Nanobody variants against the transcriptional activator HxlR

The target was the HTH-type transcriptional activator HxlR from Clostridium.

Target sequence: MSETNQKLYNCPIDFTIELISGKWSMWVLWTLQDATLRFGQIRDKIPGITEKMLIQQLKKFESYNIVSRKVYMEVPPKVEYSLTEHGKSLKPIMLSIQQWGNEHLYIQNFPEKKSHSY

Starting nanobody, numbered sequentially along the chain: EVQLVESGGGLVQPGGSLRLSCAASGFTSMRTALIGWVRRAPGKGEELVARLFVFFGFTYYADSVKGRFTISADISKNTAYLQMNSLRVEDTAVYYCARADIGPANPNSPVIWGQGTLVTVSS

In silico complex, binder last:
């Protein structure tokens, strides 16, 4: 069985965590939340993402009907990505995760200045 | 060589305003910057006053300054700001700018600190 087959989940929480987990998932979703963008535009907005990683994320989201991939018949073909209505419904969840993390990130990211003695 | 330089501190009366600036040099982009303003009052530990994650636009404010202070950034100038309004005597401290350029590609980026700028609120 291919690794690209969708998992069966017994728990709605496990499904949601799998869907939005990974260091690139929230960055890609955030980039598309109010925009229809071409592949290169998404890549350019997320510093450090590789084409391989972006392709993987977009394919995952497309397979769960979170992202819509639209192909226009021109030469060369134009391909655009946007959130589906299903994808847009993730926004309250993303904001809740952000709010909790934002209140606690300080401990992890701003250690005491070097001049402090122990 | 990366550097952060704070400016805009000084002496101000209670109720006054100051705007601190944190100019960055040697960094390539502010887009993924996590920026914090940390203050240290005489004889006290460090307090995170405000933080901004530029990419997402997410902000945090300490309860002690919420509603009075605003953190912001100007990406084109690679500069962060702290607008401090309705200043109180207890806001007297050395204010430090801190920045890390974090993201999935740079999860271990070091925190860079400025040298600090003194804010004195006194009647």
């Amino acid at each position: 069985m291919s690794e690209t087959n969708q998992k069966l989940y017994n728990c709605p929480i496990d499904f949601t965590i799998e869907l939005i987990s990974g260091k690139w998932s929230m960055w890609v979703l955030w980039t598309l939340q109010d925009a229809t963008l071409r592949f290169g535009q998404i890549r350019d907005k997320i510093p450090g993402i590789t084409e391989k990683m972006l392709i993987q994320q977009l394919k995952k989201f497309e397979s769960y009907n979170i992202v819509s991939r639209k192909v226009y018949m021109e030469v060369p073909p134009k391909v655009e990505y946007s959130l589906t209505e299903h994808g847009k419904s993730l926004k309250p969840i993303m904001l809740s995760i952000q709010q909790w993390g934002n209140e606690h990130l300080y401990i992890q990211n701003f250690p005491e200045k070097k001049s402090h003695s122990y | 060589e990366v550097q952060l330089v704070e400016s805009g501190g000084g002496l101000v009366q209670p109720g006054g305003s100051l705007r601190l600036s944190c100019a960055a040099s040697g960094f390539t982009s502010m887009r993924t910057a996590l920026i914090g303003w940390v203050r240290r009052a005489p004889g006290k530990g460090e307090e995170l006053v405000a933080r901004l994650f530029v990419f997402f636009g997410f902000t945090y404010y300490a309860d002690s300054v919420k509603g009075r202070f605003t953190i912001s950034a100007d990406i084109s100038k690679n500069t962060a700001y702290l607008q401090m309004n309705s200043l109180r005597v207890e806001d007297t401290a050395v204010y430090y700018c801190a920045r890390a350029d974090i993201g999935p590609a740079n999860p271990n980026s070091p925190v860079i600190w400025g040298q600090g700028t003194l804010v004195t609120v006194s009647s």

All structures and binding changes came from a model's predictions for each variant, and none was measured.

The first design changed Thr32 to Ser in the nanobody's CDR1 and came out ahead in the prediction. Threonine had rested against the target's Trp27 and Pro47, whereas serine touched only Pro47, and binder Leu34 lost its contact with target Asn109. Fewer contacts did not explain the gain, though the branched threonine may have been an awkward fit. This design became the template, the best so far and the basis for further substitutions.

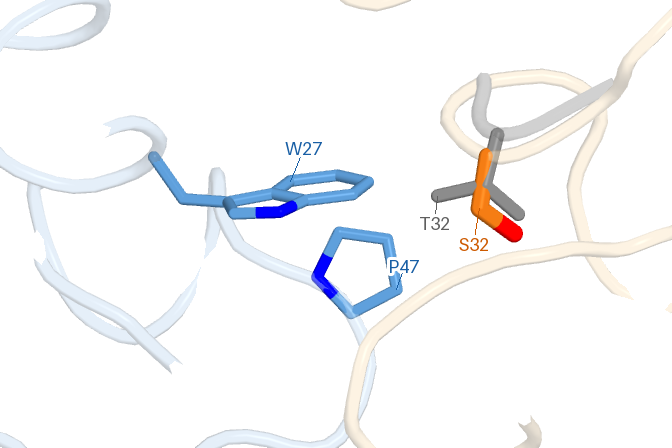
Thr32 to Ser beside target Trp27 and Pro47, with the old side chain gray, the new one orange and target residues blue. Dashes in these pictures mark polar contacts in a single prediction; a bond that most other predictions lack is treated as absent in the text.

Changing Phe58 to Ser in CDR2 left predicted binding about the same, and the template was kept. The ring had lain against target Trp30 and Gln98, while serine hydrogen-bonded to Gln98 and touched Asn102. The backbone of binder Phe56 also gained a hydrogen bond to Gln98, so new polar contacts may have offset the lost aromatic packing.

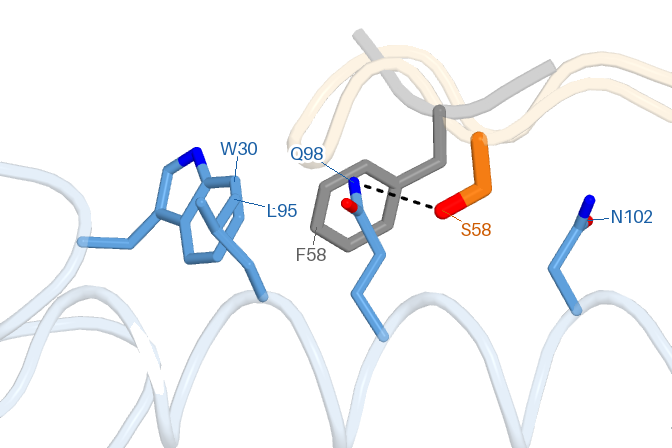
Phe58 to Ser, with target Trp30, Gln98 and Asn102.

Leu34 to Trp in CDR1 was predicted to destabilize the complex. Leucine had contacted target Phe110, but tryptophan found no steady partner. Binder Arg51 also lost Phe110, and framework Glu46 lost its hydrogen bond to the backbone of target Lys113. The indole was probably too large to sit against this target loop, and it was not kept.

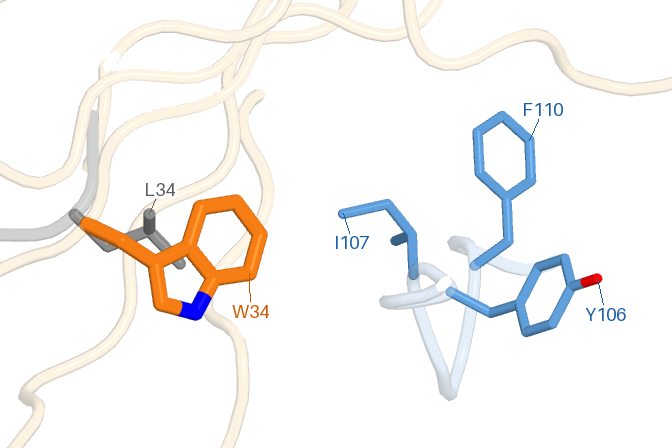
Leu34 to Trp, with target Tyr106, Ile107 and Phe110.

With Ala105 to Leu in CDR3, the nanobody was less likely to bind, by the model. Leucine reached the same target residues as alanine, Trp24 and Gly48, while neighboring Pro104 lost its backbone hydrogen bond to target Lys23. The extra bulk may have nudged the loop without finding anything new, so alanine stayed.

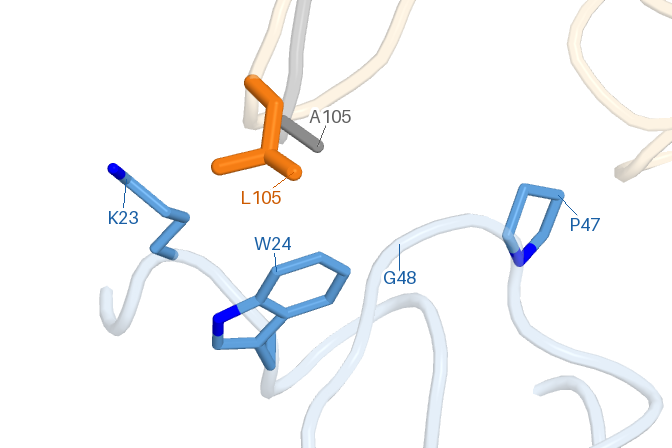
Ala105 to Leu, with target Lys23, Trp24 and Gly48.

Ser32 to Ala made no appreciable difference to the prediction, and the template retained serine. Both side chains touched target Pro47, which suggested that the serine hydroxyl contributed little.

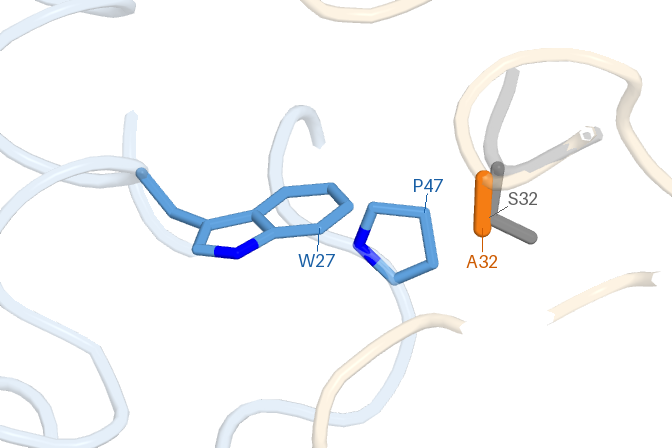
Ser32 to Ala, with target Trp27 and Pro47.

Gly103 to Thr in CDR3 was predicted to stabilize the complex. Glycine had only grazed target Trp27, whereas threonine settled against both Trp27 and Pro47. Covering these nonpolar rings with a short side chain apparently outweighed the loss of the hydrogen bond from the binder's Pro104 backbone to target Lys23. The template now carried Ser32 and Thr103.

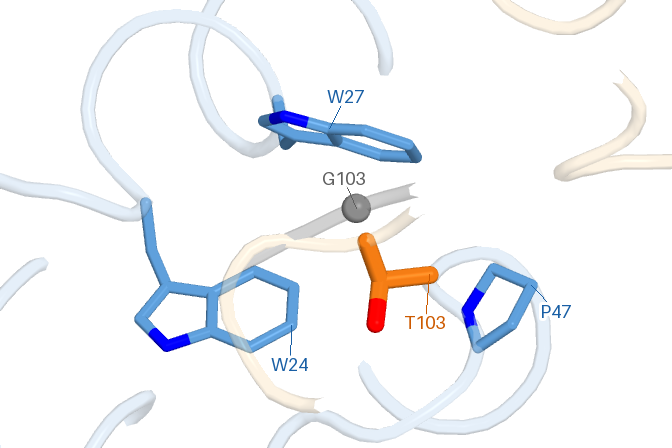
Gly103 to Thr, with target Trp24, Trp27 and Pro47.

The next design, Arg31 to Tyr in CDR1, came out behind in the prediction and was set aside. Arginine had touched target Pro47 while lying close to the like charge of Lys45. Tyrosine kept the proline contact and removed that pairing of charges. In addition, binder Phe53 gained contact with target Trp27, and the Pro104 hydrogen bond returned. These changes looked favorable, so the contacts did not account for the result.

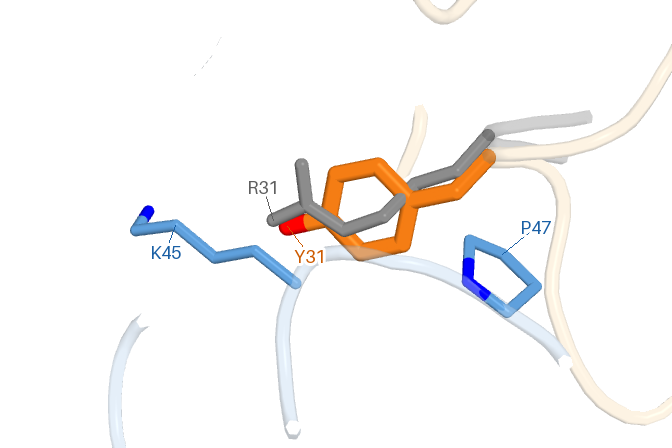
Arg31 to Tyr, with target Lys45 and Pro47.

By the model, Phe58 to Tyr made binding less likely, and the template was unchanged. Tyrosine hydrogen-bonded to target Gln98 and stayed against it, but gave up phenylalanine's contact with Trp30. The new bond seemingly could not compensate for a bulky ring that no longer met its aromatic partner.

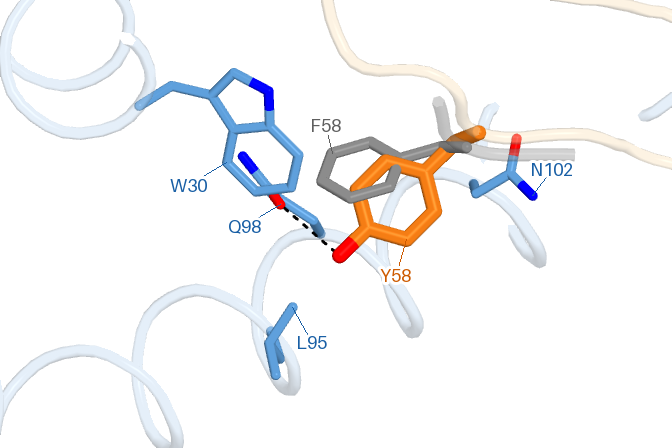
Phe58 to Tyr, with target Trp30, Gln98 and Asn102.

Phe55 to Leu in CDR2 fell far behind the template in the prediction. Phenylalanine had nestled among target Trp27, Trp30 and Ile46, with a hydrogen bond from its backbone to Trp30. Leucine retained only Trp27. Contacts shifted elsewhere too: binder Arg31, Phe56 and Val111 lost target Pro47, Met26 and Pro111, respectively, and gains such as binder Leu48 against target Tyr106 did not make up the difference. Leucine was probably too small to span this hydrophobic patch, and Phe55 stayed.

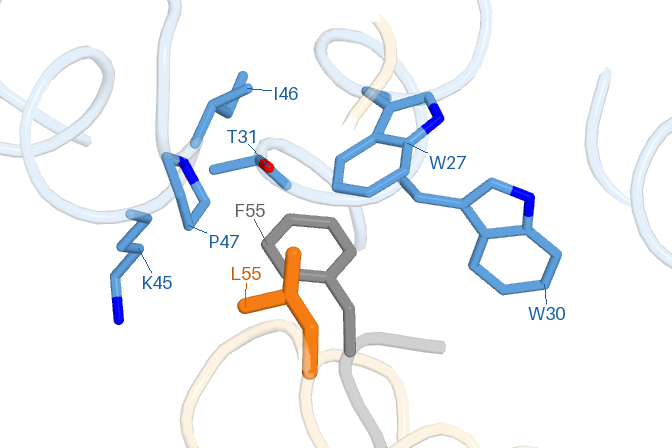
Phe55 to Leu, with target Trp27, Trp30 and Ile46.

At the same position, Phe55 to Trp was predicted to destabilize the complex, though less severely, and was also dropped. Tryptophan kept target Trp27, Ile46 and the backbone hydrogen bond, and extended to Lys45 and Pro47, but no longer packed against Trp30. Close contact with Trp30 appeared to matter more than a wider reach.

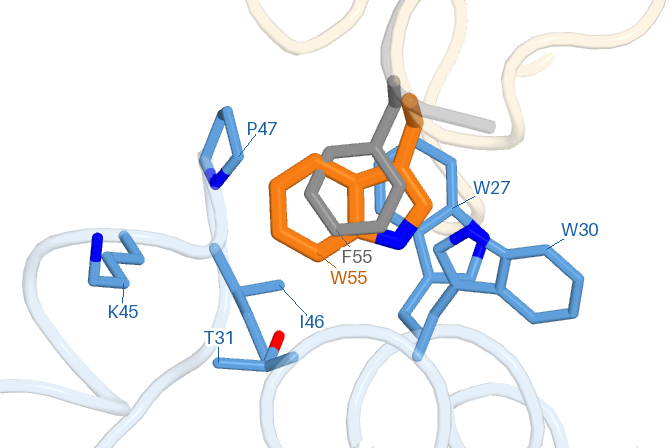
Phe55 to Trp, with target Trp27, Trp30, Lys45, Ile46 and Pro47.

Ser32 to Gly came out level with the template in the prediction, so serine remained. Glycine only brushed target Pro47, which serine had contacted more fully, and binder Arg31 gained contact with target Lys45. Since serine, alanine and glycine behaved alike, the earlier gain most plausibly came from removing threonine's bulk.

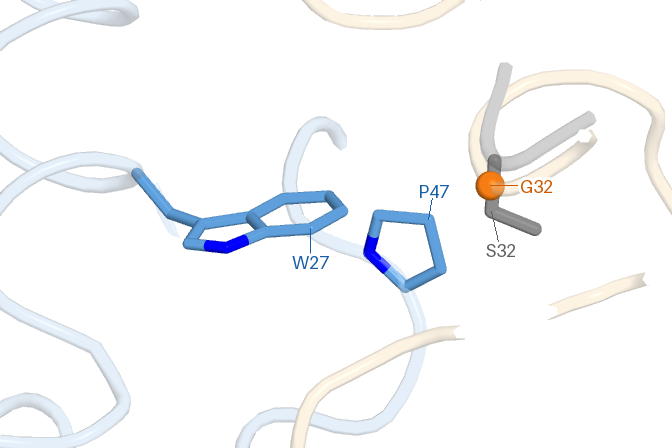
Ser32 to Gly, with target Trp27 and Pro47.

Changing Phe58 to Leu made the nanobody more likely to bind, by the model. Leucine kept target Gln98 and traded Trp30 for Asn102. Elsewhere, binder Ser32 and Phe53 came against target Trp27, and Arg31 against Lys45. A medium aliphatic side chain may have fitted this helical surface better than either ring, while offering more nonpolar area than serine. Leu58 joined Ser32 and Thr103 in the template.

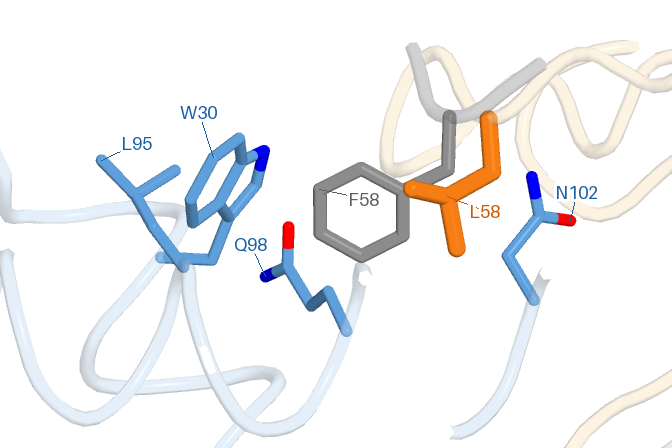
Phe58 to Leu, with target Trp30, Gln98 and Asn102.

Thr59 to Val in CDR2 was predicted neither to stabilize nor to destabilize the complex, and was not adopted. Both residues hydrogen-bonded to target Asn102 through the backbone, which probably explained why the side chain mattered little. Framework Tyr96 lost contact with target Lys113 at no evident cost.

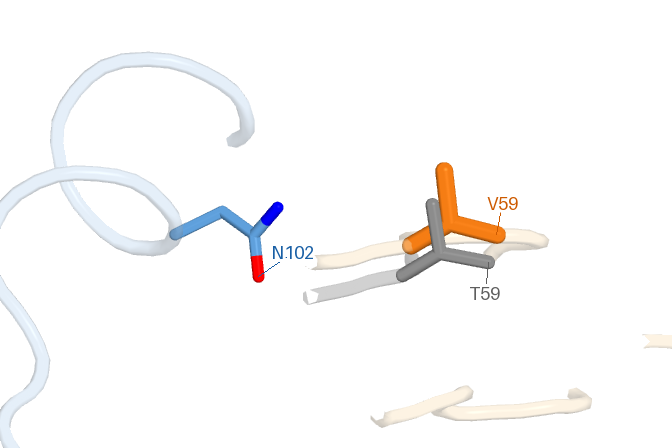
Thr59 to Val, with target Asn102.

The prediction placed Thr103 to Met behind the template, which kept threonine. In this background threonine contacted just Pro47 on the target, and so did methionine. The contacts offered no clear reason, although a long, flexible side chain can be costly to immobilize when it gains no new partner.

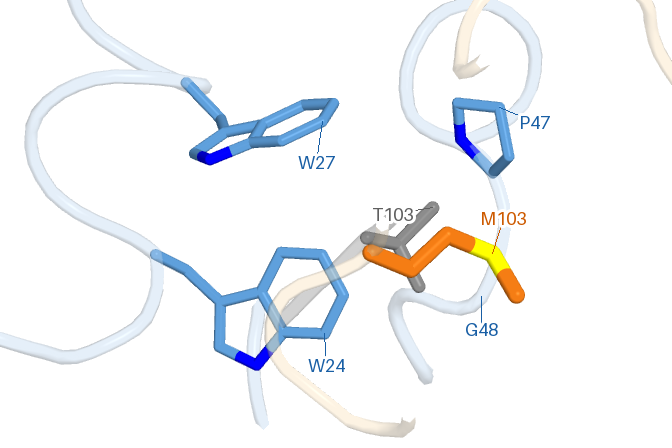
Thr103 to Met, with target Trp24, Trp27 and Pro47.

Phe55 to Tyr left the nanobody less likely to bind, by the model, and was not kept. Tyrosine preserved the contacts with target Trp27 and Trp30, including the backbone hydrogen bond, and added a hydrogen bond to Thr31, but lost Ile46. Satisfying the hydroxyl may have drawn the ring away from part of the hydrophobic patch.

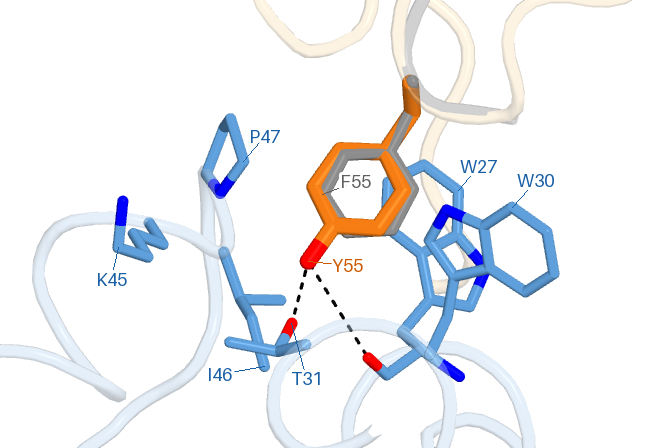
Phe55 to Tyr, with target Trp27, Trp30, Thr31 and Ile46.

The best design overall combined Thr32 to Ser, Gly103 to Thr and Phe58 to Leu. It came out far ahead of the starting nanobody in the prediction, and its interface was modelled with moderate confidence.

Final sequence: EVQLVESGGGLVQPGGSLRLSCAASGFTSMRSALIGWVRRAPGKGEELVARLFVFFGLTYYADSVKGRFTISADISKNTAYLQMNSLRVEDTAVYYCARADITPANPNSPVIWGQGTLVTVSS

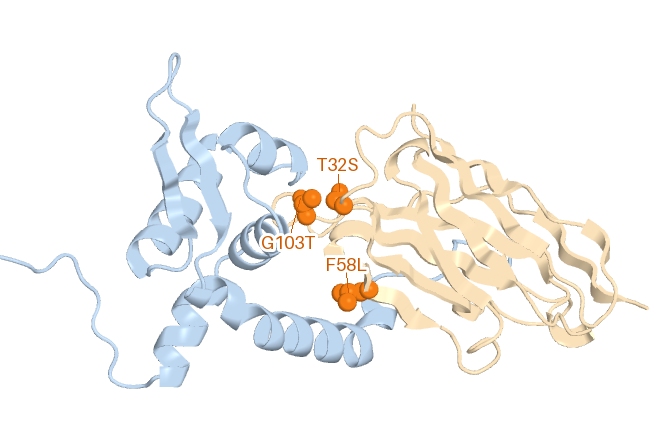
The whole final complex, with the target pale blue, the nanobody pale orange and the side chains that differ from the start as orange spheres.

Taken together, the predictions favored a binder that covered the target's nonpolar surface around Trp27, Trp30, Ile46 and Pro47 with closely fitting side chains. Binder Phe53, Phe55 and Phe56 supplied the aromatic contacts, and at position 55 phenylalanine was the only residue tried that lay against Trp27, Trp30 and Ile46 together. Beside target Pro47, the model preferred a small residue at binder position 32, a compact threonine at 103, and arginine over tyrosine at 31. Along the target helix bearing Gln98 and Asn102, it favored leucine at 58, while position 59 contributed through its backbone and accepted threonine or valine. A further patch, the target loop from Phe110 to Lys113, was met by binder Leu34, Arg51, Ala98 and Val111 and by framework Glu46, Tyr96 and Trp113, of which only Leu34 was varied.

The predictions disfavored extra bulk at binder positions 34 and 105, a long side chain at 103, tyrosine at 55 or 58 where a hydrogen bond came at the expense of nonpolar contact, tryptophan at 55 and, above all, loss of the aromatic ring at that position.